Antibody variants against a Verrucomicrobiota ferredoxin

The binder, an antibody Fv, covers a surface of this ferredoxin made mostly of loops, where acidic side chains lie among cysteines and hydrophobic residues. All structures and outcomes here come from computation rather than measurement, and real binding may differ.

Target: MGLIFGDSNTNINGLNINFMADIANRYPENVTGKFYVDNQCIDCDLCRETAPDNFTRNDDGGYSYVYKQPTTPDEEARCKEAMEGCPVEAIGNNGP

Starting binder: VH: EVQLVQSGAEVKKPGESLRISCKGSGYKFTGYDIEWVRQMPGKGLEWMGDIDPEYSETTYSPSFQGHVTISADKSISTAYLQWSSLKASDTAMYYCARRKGRRALVFEYWGQGTLVTVSS VL: DIVMTQTPLSLPVTPGEPASISCKSSQSLLFPRGDLNGLTWYLQKPGQSPQLLIYWASKRASGVPDRFSGSGSGTDFTLKISRVEAEDVGVYYCQNSRQYPVTFGQGTKLEIK

Predicted complex (target, then binder):
């Protein structure tokens, strides 16, 4: 059974594992839509390099956010790649 | 342009108090942590601690916890490093630095340094 | 605390020749999910403040010449200068950027021989 994106923390084998982005901690600059960046972001550039049509930097706070939700299958795939490649799992897809 | 401007050099005696400052400009001061780094004469760099100036939340190196106080006044975009009772061993160059991003400990911009000399 | 160990501590070079500085950490600097490393390099030129050179082990900071490169992963990292210039003299520091407390290597003094 595959992991469903957007799930909250799951206690697996008695361990508290928090590997998912948390919608409650998303940055306010994220536009409405399923993809978002939360406050775990370390400003590593990977998401902006992977999906430049959808992610950009907030220079006032030194973090990434989603400025455009994907509107094509290619953009959707790149946003998914950006989310899956985030080294700190700061990108979620369960946004409103 | 991002700048960190520190207060001038200090010559003090053991037991005196001191507060040095680091004023940030060219960016949103409350958006980035300010780091403090000590460099003793002829020695390397030592991280002392940092402050999130939005909430005045501090993290101290175990080596400096209880020995210095880090604070900020966000209304004037200034961070401070303070001693209540200086020792001769506090003689050093002190740098402030601004973090690159929110969680990564990368020091992107540095102040010019404040030389503190503590001697009898 | 993560201990950062630099070698060599003193590095005399002839201008135009390459230079290489090693930094080893007592713990892995990898972030949990990617191959990104929390390892930063600074240069402190004589009489100056430190300046950022390389972050995330391999990313050059703005304005840093491409003769500087960083590599490595986990616990073993290298800073390379492909052709040393006179302006490159100073002390190079690696830094644990992975976690608190922040720790620095001892420094490597690069000087012209």
């Amino acid at each position: 059974m595959g992991l469903i994106f957007g799930d909250s923390n799951t206690n697996i084998n008695g361990l508290n594992i928090n590997f998912m982005a948390d919608i409650a901690n998303r940055y306010p600059e994220n536009v409405t839509g399923k993809f978002y960046v939360d406050n775990q972001c370390i400003d590593c550039d990977l998401c902006r390099e992977t999906a430049p049509d959808n992610f950009t930097r907030n220079d006032d706070g030194g973090y990434s956010y989603v400025y455009k939700q994907p509107t094509t299958p290619d953009e959707e795939a790149r946003c998914k790649e950006a989310m899956e490649g985030c080294p700190v799992e700061a990108i979620g897809n369960n946004g409103p | 342009e991002v700048q960190l401007v520190q207060s001038g050099a200090e010559v003090k005696k053991p037991g005196e108090s001191l507060r040095i400052s680091c004023k940030g400009s060219g960016y949103k001061f409350t958006g980035y942590d300010i780091e403090w780094v000590r460099q003793m004469p002829g020695k390397g760099l030592e991280w002392m601690g940092d402050i999130d100036p939005e909430y005045s939340e501090t993290t101290y190196s175990p080596s400096f916890q209880g020995h210095v106080t880090i604070s900020a006044d966000k209304s004037i975009s200034t961070a401070y490093l303070q001693w209540s009772s200086l020792k001769a061993s506090d003689t050093a160059m002190y740098y402030c630095a601004r973090r690159k991003g929110r969680r990564a400990l990368v020091f992107e911009y540095w102040g010019q340094g404040t030389l503190v000399t503590v001697s009898s | 605390d993560i201990v950062m160990t630099q070698t060599p501590l003193s590095l005399p070079v002839t201008p135009g020749e390459p230079a290489s500085i090693s930094c080893k950490s007592s713990q892995s600097l990898l972030f949990p999910r990617g191959d990104l490393n929390g390892l930063t390099w600074y240069l402190q030129k004589p009489g100056q403040s430190p300046q950022l050179l390389i972050y995330w082990a391999s990313k050059r900071a703005s304005g840093v010449p491409d003769r500087f490169s960083g590599s490595g992963s986990g616990t073993d990292f290298t800073l390379k200068i492909s052709r040393v210039e006179a302006e490159d003299v100073g002390v190079y520091y690696c830094q644990n950027s992975r976690q608190y407390p922040v720790t620095f290597g001892q420094g490597t003094k690069l000087e012209i021989k």

Numbering is sequential along each chain. Binder residues are marked HC (heavy chain) or LC (light chain), and unmarked residues are the target's. Each variant is compared with the baseline, the best design so far.

1. Is the effect of LC P32Y + Y55D on affinity positive, negative, or null? Prediction: Negative. LC Pro32 in CDR-L1 grazes Pro87, and framework LC Tyr55 grazes Asp45. The variant has no reliable pose, but losing proline may loosen the loop, and the new aspartate may repel Asp45.

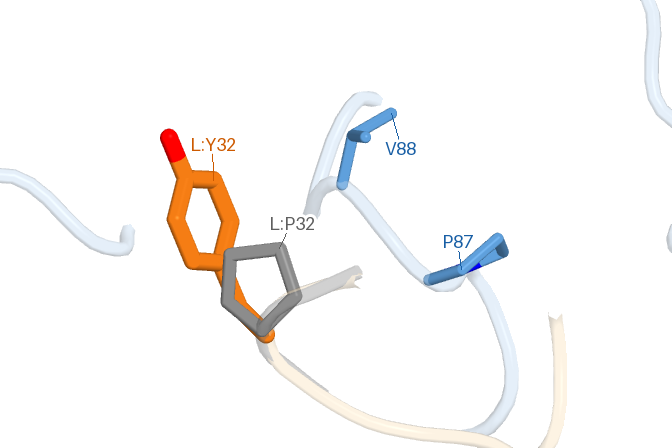
LC P32Y overlaid on the earlier pose near Pro87 and Val88, with the old side chain gray, the new one orange and target residues blue. The close-ups each come from a single predicted structure, whose polar contacts are dashed; the text counts only contacts that most of the models share.

2. Would HC R99M + K100R + A104G leave the binder binding any differently from the baseline? Prediction: Yes, more strongly. All lie in CDR-H3. HC Arg100 keeps lysine's salt bridge to Asp43 but loses its hydrogen bonds to Asp43 and Arg57. HC 99 has no steady contact either way, and HC 104 still brushes Ile42. The pose shifts and LC Phe31 gains packing on Pro87, perhaps because glycine lets CDR-H3 settle differently. This becomes the baseline.

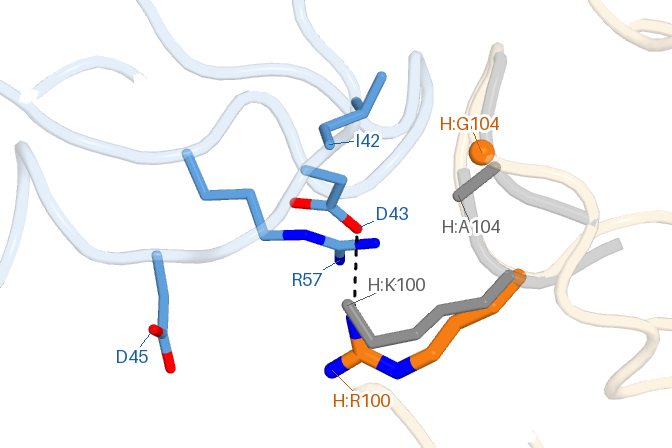
HC K100R + A104G with Ile42, Asp43, Asp45 and Arg57.

3. Would you expect LC F31H + R33Y to help this binder engage the target? Prediction: No, it should hinder engagement. In CDR-L1, LC Phe31 covers Ile42, Pro87 and Val88, whereas the more polar histidine keeps only Pro87. LC Tyr33 hydrogen-bonds to Glu89 but lacks arginine's salt bridge there and its contacts with Glu84. Either loss could be responsible.

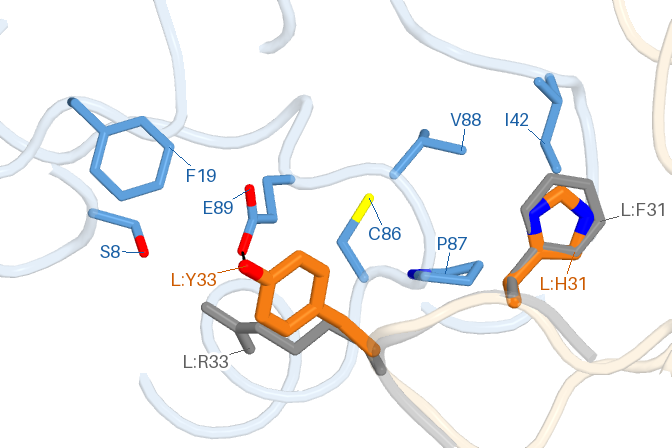
LC F31H + R33Y with Ile42, Pro87, Val88 and Glu89.

4. Would HC Y32E + G104D + LC F31L disrupt binding? Prediction: Yes, severely. In the baseline, HC Tyr32 in CDR-H1 hydrogen-bonds to the backbone from Asp60 to Gly62, HC Gly104 lies by Ile42, and LC Phe31 covers the hydrophobic patch. No dependable pose emerges. Adding carboxylates against an acidic surface while shrinking a packing residue is a plausible cause.

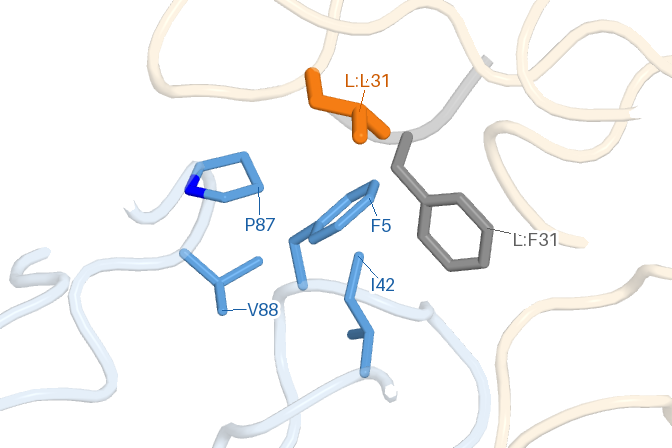
LC F31L with Phe5, Ile42, Pro87 and Val88.

5. Can I order HC G104P + LC P32D + R33N without worrying about losing binding? Prediction: No, binding likely drops sharply. Asparagine cannot replace the salt bridge from LC Arg33 to Glu89, and LC Asp32 brings negative charge to the same region. Proline may also strain CDR-H3 beside Ile42. The pose is too uncertain to test these explanations.

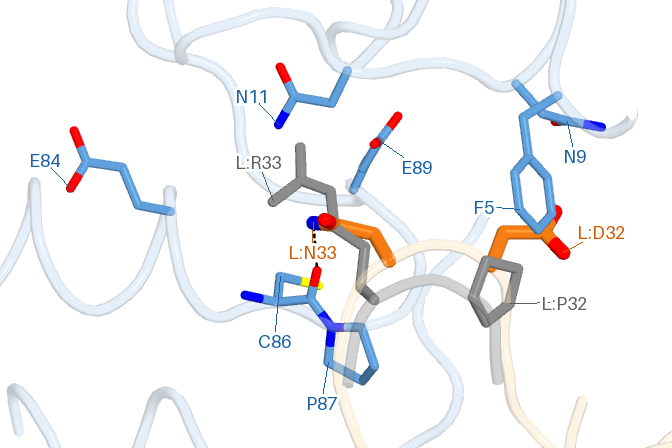
LC P32D + R33N with Glu84, Pro87 and Glu89.

6. Is the effect of HC D33A + LC L30K + Q99E on affinity positive, negative, or null? Prediction: Positive. HC 33 in CDR-H1 and LC 30 in CDR-L1 have no steady target contact before or after, and LC 99 in CDR-L3 loses a faint touch on Met1. Elsewhere, HC Lys28 regains packing on Asp60, and HC Arg100 is no longer close to the like charge of Arg57. The benefit seems indirect, and this becomes the baseline.

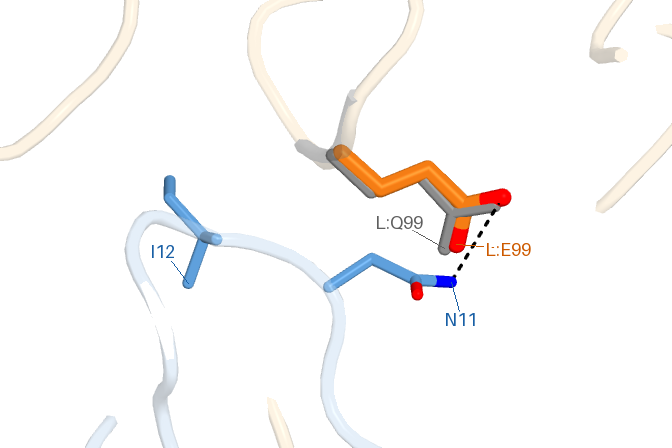
LC Q99E near Asn11 and Ile12, with the old binder overlaid on the new pose.

7. Would HC K28R + R103T + LC Y100D leave the binder binding any differently from the baseline? Prediction: Yes, more weakly. HC Arg28 in CDR-H1 adds a hydrogen bond to the Asp60 backbone. However, HC Arg103 in CDR-H3 lay along Asn39, Gln40 and Ile42, and the short threonine only bonds to the Cys41 backbone. LC Asp100 in CDR-L3 trades tyrosine's hold on Asn13 for a bond to the Gly14 backbone. Lost packing probably outweighs the new bonds.

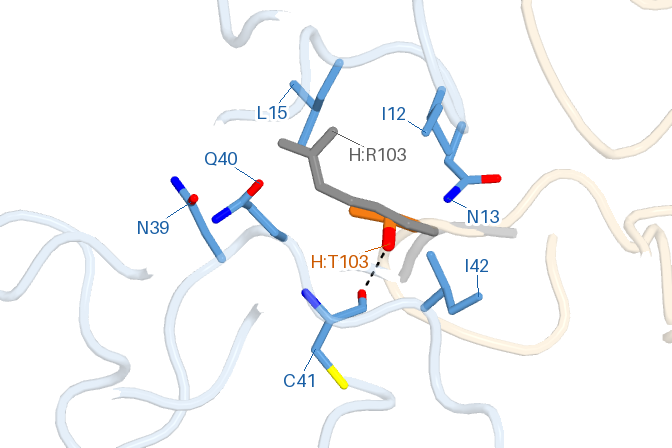
HC R103T with Asn39, Gln40, Cys41 and Ile42.

8. Would you expect HC G31P + G101A + LC R98Q to help this binder engage the target? Prediction: No, it should greatly hinder engagement. HC Pro31 in CDR-H1 skims Asp60 and Gly61 as glycine did, and LC 98 in CDR-L3 loses a slight contact with Ile17. HC Ala101 packs on Asp43 and Gly62, but its methyl may displace CDR-H3: HC Arg100 loses its salt bridge to Asp45, and HC Arg102 its backbone bond to Gly61.

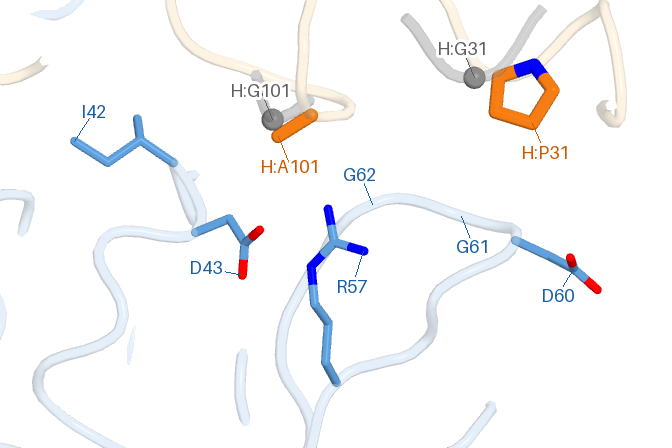
HC G31P + G101A with Asp43, Asp60, Gly61 and Gly62.

9. Would HC K28P + R100Y disrupt binding? Prediction: Yes, badly. HC Pro28 still packs on Asp60. HC Tyr100 rests against Asp43 and Arg57 but cannot make arginine's salt bridges to Asp43 and Asp45. Leaving those acids unpaired is the likelier cause, though proline may contribute.

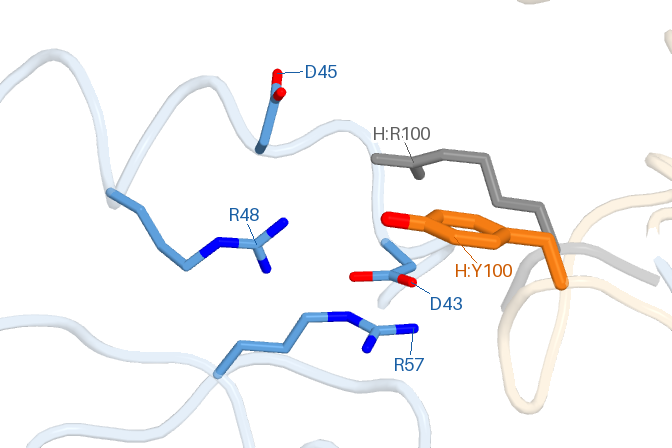
HC R100Y with Asp43, Asp45, Arg48 and Arg57.

10. Can I order HC G101Y + LC F31M + L36A without worrying about losing binding? Prediction: No, binding likely falls steeply. HC Gly101 lies close to Asp43, Arg57, Gly61 and Gly62, probably leaving little room for tyrosine. The CDR-L1 changes remove the ring covering Ile42, Pro87 and Val88 and shorten the leucine on Cys44 and Pro87. The model finds no convincing pose.

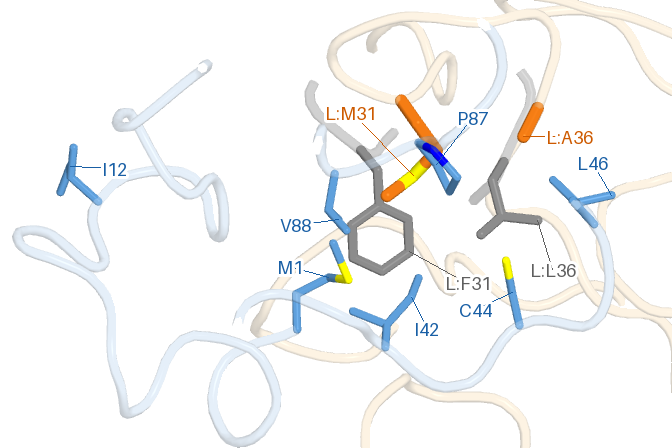
LC F31M + L36A with Ile42, Cys44, Pro87 and Val88.

11. Is the effect of HC K28N + R100K + R103K on affinity positive, negative, or null? Prediction: Null. HC Lys100 preserves the salt bridges to Asp43 and Asp45. HC Lys103 still reaches Asn39 and Ile42, though not Gln40, and HC Asn28 adds a bond to the Asp60 backbone. Long, positive side chains appear interchangeable here. The baseline stays.

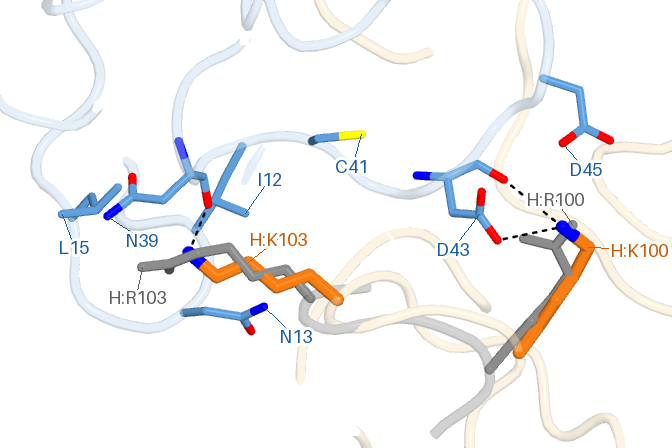
HC R100K + R103K with Asn39, Asp43 and Asp45.

12. Would HC G31L + LC F31M leave the binder binding any differently from the baseline? Prediction: Yes, much more weakly. LC Met31 keeps Pro87 but releases Ile42 and Val88, suggesting that a flexible chain covers this patch less well than a ring. HC Leu31 only grazes Asp60 and may unsettle CDR-H1, as HC Lys28 loses its packing there.

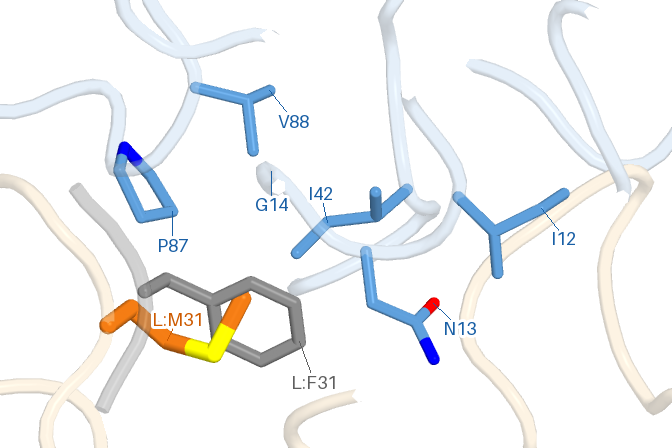
LC F31M with Ile42, Pro87 and Val88.

13. Would you expect HC R100K + G104A + LC L36Y to help this binder engage the target? Prediction: No, it should hinder engagement considerably. HC Ala104 packs on Ile42, and LC Tyr36 adds Leu46 to leucine's contacts. Yet the pose shifts, HC Lys100 misses Asp45, and HC Arg102 loses its backbone bonds to Gly61 and Gly62. The added bulk may push CDR-H3 out of register.

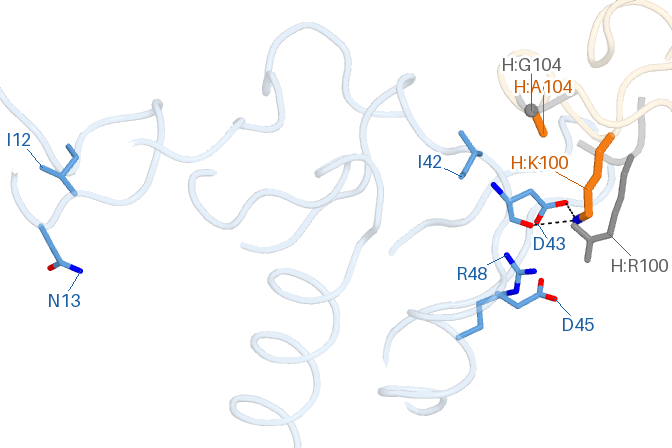
HC R100K + G104A with Ile42, Asp43, Asp45 and Arg48.

14. Would HC R100K + G104A + LC R98L disrupt binding? Prediction: Yes, heavily. HC Lys100 keeps its salt bridges, HC Ala104 merely brushes Ile42, and LC Leu98 loses arginine's slight contact with Ile17. HC Tyr32 and HC Arg102 lose bonds to the Gly62 and Gly61 backbones, respectively. Since lysine is tolerated in variant 11, suspicion falls on the alanine or the lost CDR-L3 charge, though neither is tested alone.

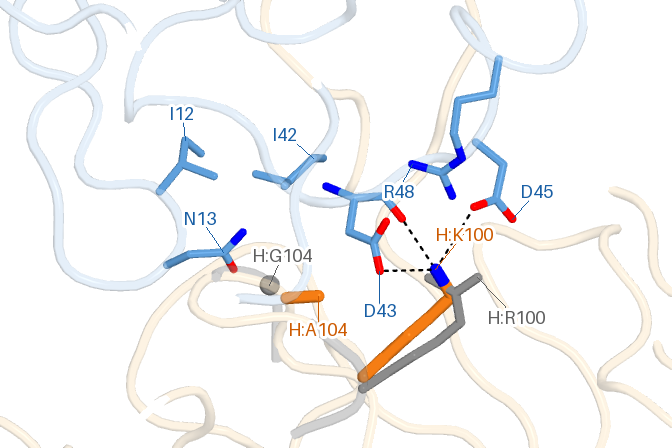
HC R100K + G104A with Asn13, Ile42, Asp43 and Asp45.

15. Can I order HC Y32K + R100N + R103Y without worrying about losing binding? Prediction: No, a large drop is likely. These changes remove the tyrosine bonded to the Asp59 and Gly62 backbones, the charge paired with Asp43 and Asp45, and the arginine lying along Asn39, Gln40 and Ile42. With no trustworthy pose, the loss cannot be apportioned.

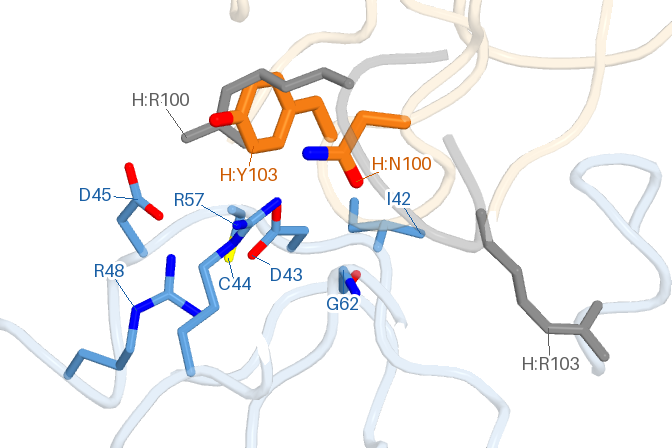
HC R100N + R103Y overlaid on the earlier pose near Ile42, Asp43 and Asp45.

16. Is the effect of HC Y32D + L105N on affinity positive, negative, or null? Prediction: Negative. HC Asp32 gives up tyrosine's bonds and packing, just grazing Gly61, and its charge probably sits poorly near Asp59 and Asp60. HC Asn105 in CDR-H3 loses leucine's light contact with Asn13, while HC Arg100 loses its salt bridge to Asp45.

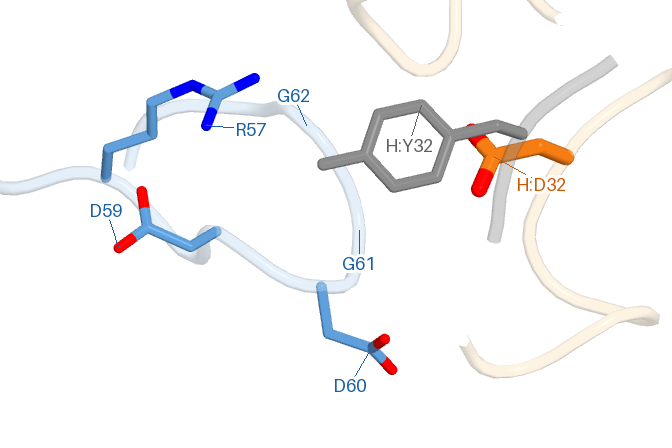
HC Y32D with Asp59, Asp60, Gly61 and Gly62.

17. Would HC R103Y + LC E99A + Y100K leave the binder binding any differently from the baseline? Prediction: Yes, far more weakly. The pose shifts, and HC Tyr103 keeps only packing on Asn39, losing the backbone bond, Gln40 and Ile42. A rigid ring may be unable to follow arginine's path. LC Lys100 packs on Asn13 and Gly14 without tyrosine's hydrogen bond, and LC 99 still has no steady contact.

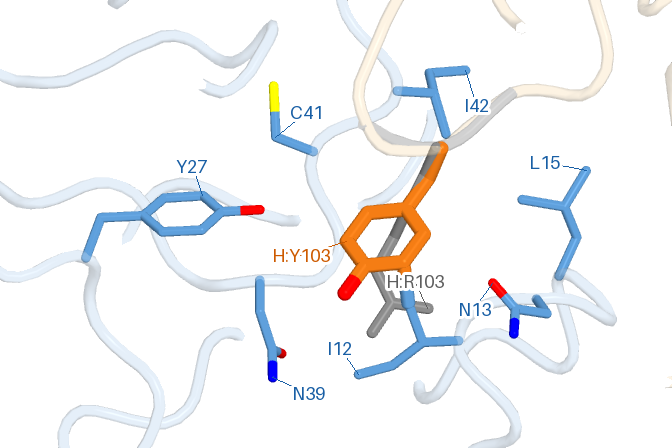
HC R103Y with Asn39, Cys41 and Ile42.

18. Would you expect HC Y32L + LC P101L to help this binder engage the target? Prediction: Yes, it should help. HC Leu32 gives up tyrosine's hydrogen bonds and only skims Asp60 to Gly62, and LC 101 in CDR-L3 has no steady contact either way. The pose shifts, bringing LC Pro32 onto Phe19 and LC Arg33 onto Glu84. The changed residues' own contacts do not explain the gain, which may come from this reseating. The variant becomes the baseline.

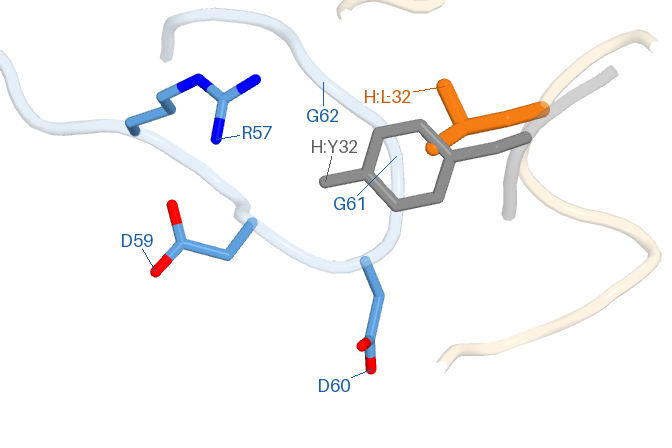
HC Y32L with Asp59, Asp60, Gly61 and Gly62.

Variant 18 is the best design overall, with a confidently modelled interface and much stronger predicted binding than the start. It carries HC Y32L + D33A + R99M + K100R + A104G and LC L30K + Q99E + P101L.

Final binder: VH: EVQLVQSGAEVKKPGESLRISCKGSGYKFTGLAIEWVRQMPGKGLEWMGDIDPEYSETTYSPSFQGHVTISADKSISTAYLQWSSLKASDTAMYYCARMRGRRGLVFEYWGQGTLVTVSS VL: DIVMTQTPLSLPVTPGEPASISCKSSQSLKFPRGDLNGLTWYLQKPGQSPQLLIYWASKRASGVPDRFSGSGSGTDFTLKISRVEAEDVGVYYCQNSREYLVTFGQGTKLEIK

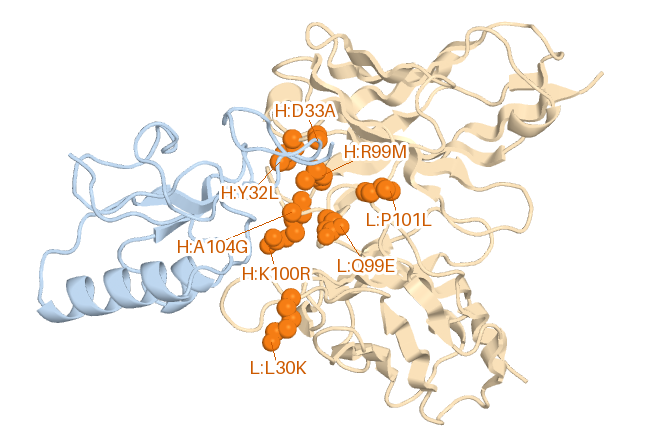
The final complex, with the target pale blue, the binder pale orange and side chains that differ from the start as orange spheres.

What does this target want from a binder? The predictions favor positive charges facing its acids: arginine or lysine at HC 100 for Asp43 and Asp45, and LC Arg33 for Glu89. LC Lys59 in CDR-L2, never varied, likewise pairs with Asp45 and Glu49. They favor hydrophobic cover of Ile42, Cys44, Pro87 and Val88 by LC Phe31 and LC Leu36, joined by the unvaried LC Trp56. HC 103 suits a long, flexible, positive side chain. Glycines at HC 101 and HC 104 seem to let CDR-H3 lie close, with HC Arg102 bonding backbone to backbone with Gly61 and Gly62.

The predictions disfavor added bulk at those glycines or HC Gly31, replacing LC Phe31, and neutralizing HC 100. Charged residues at HC 32 appear only in weaker variants, whereas leucine is accepted. Because every variant combines changes, these preferences remain inferences.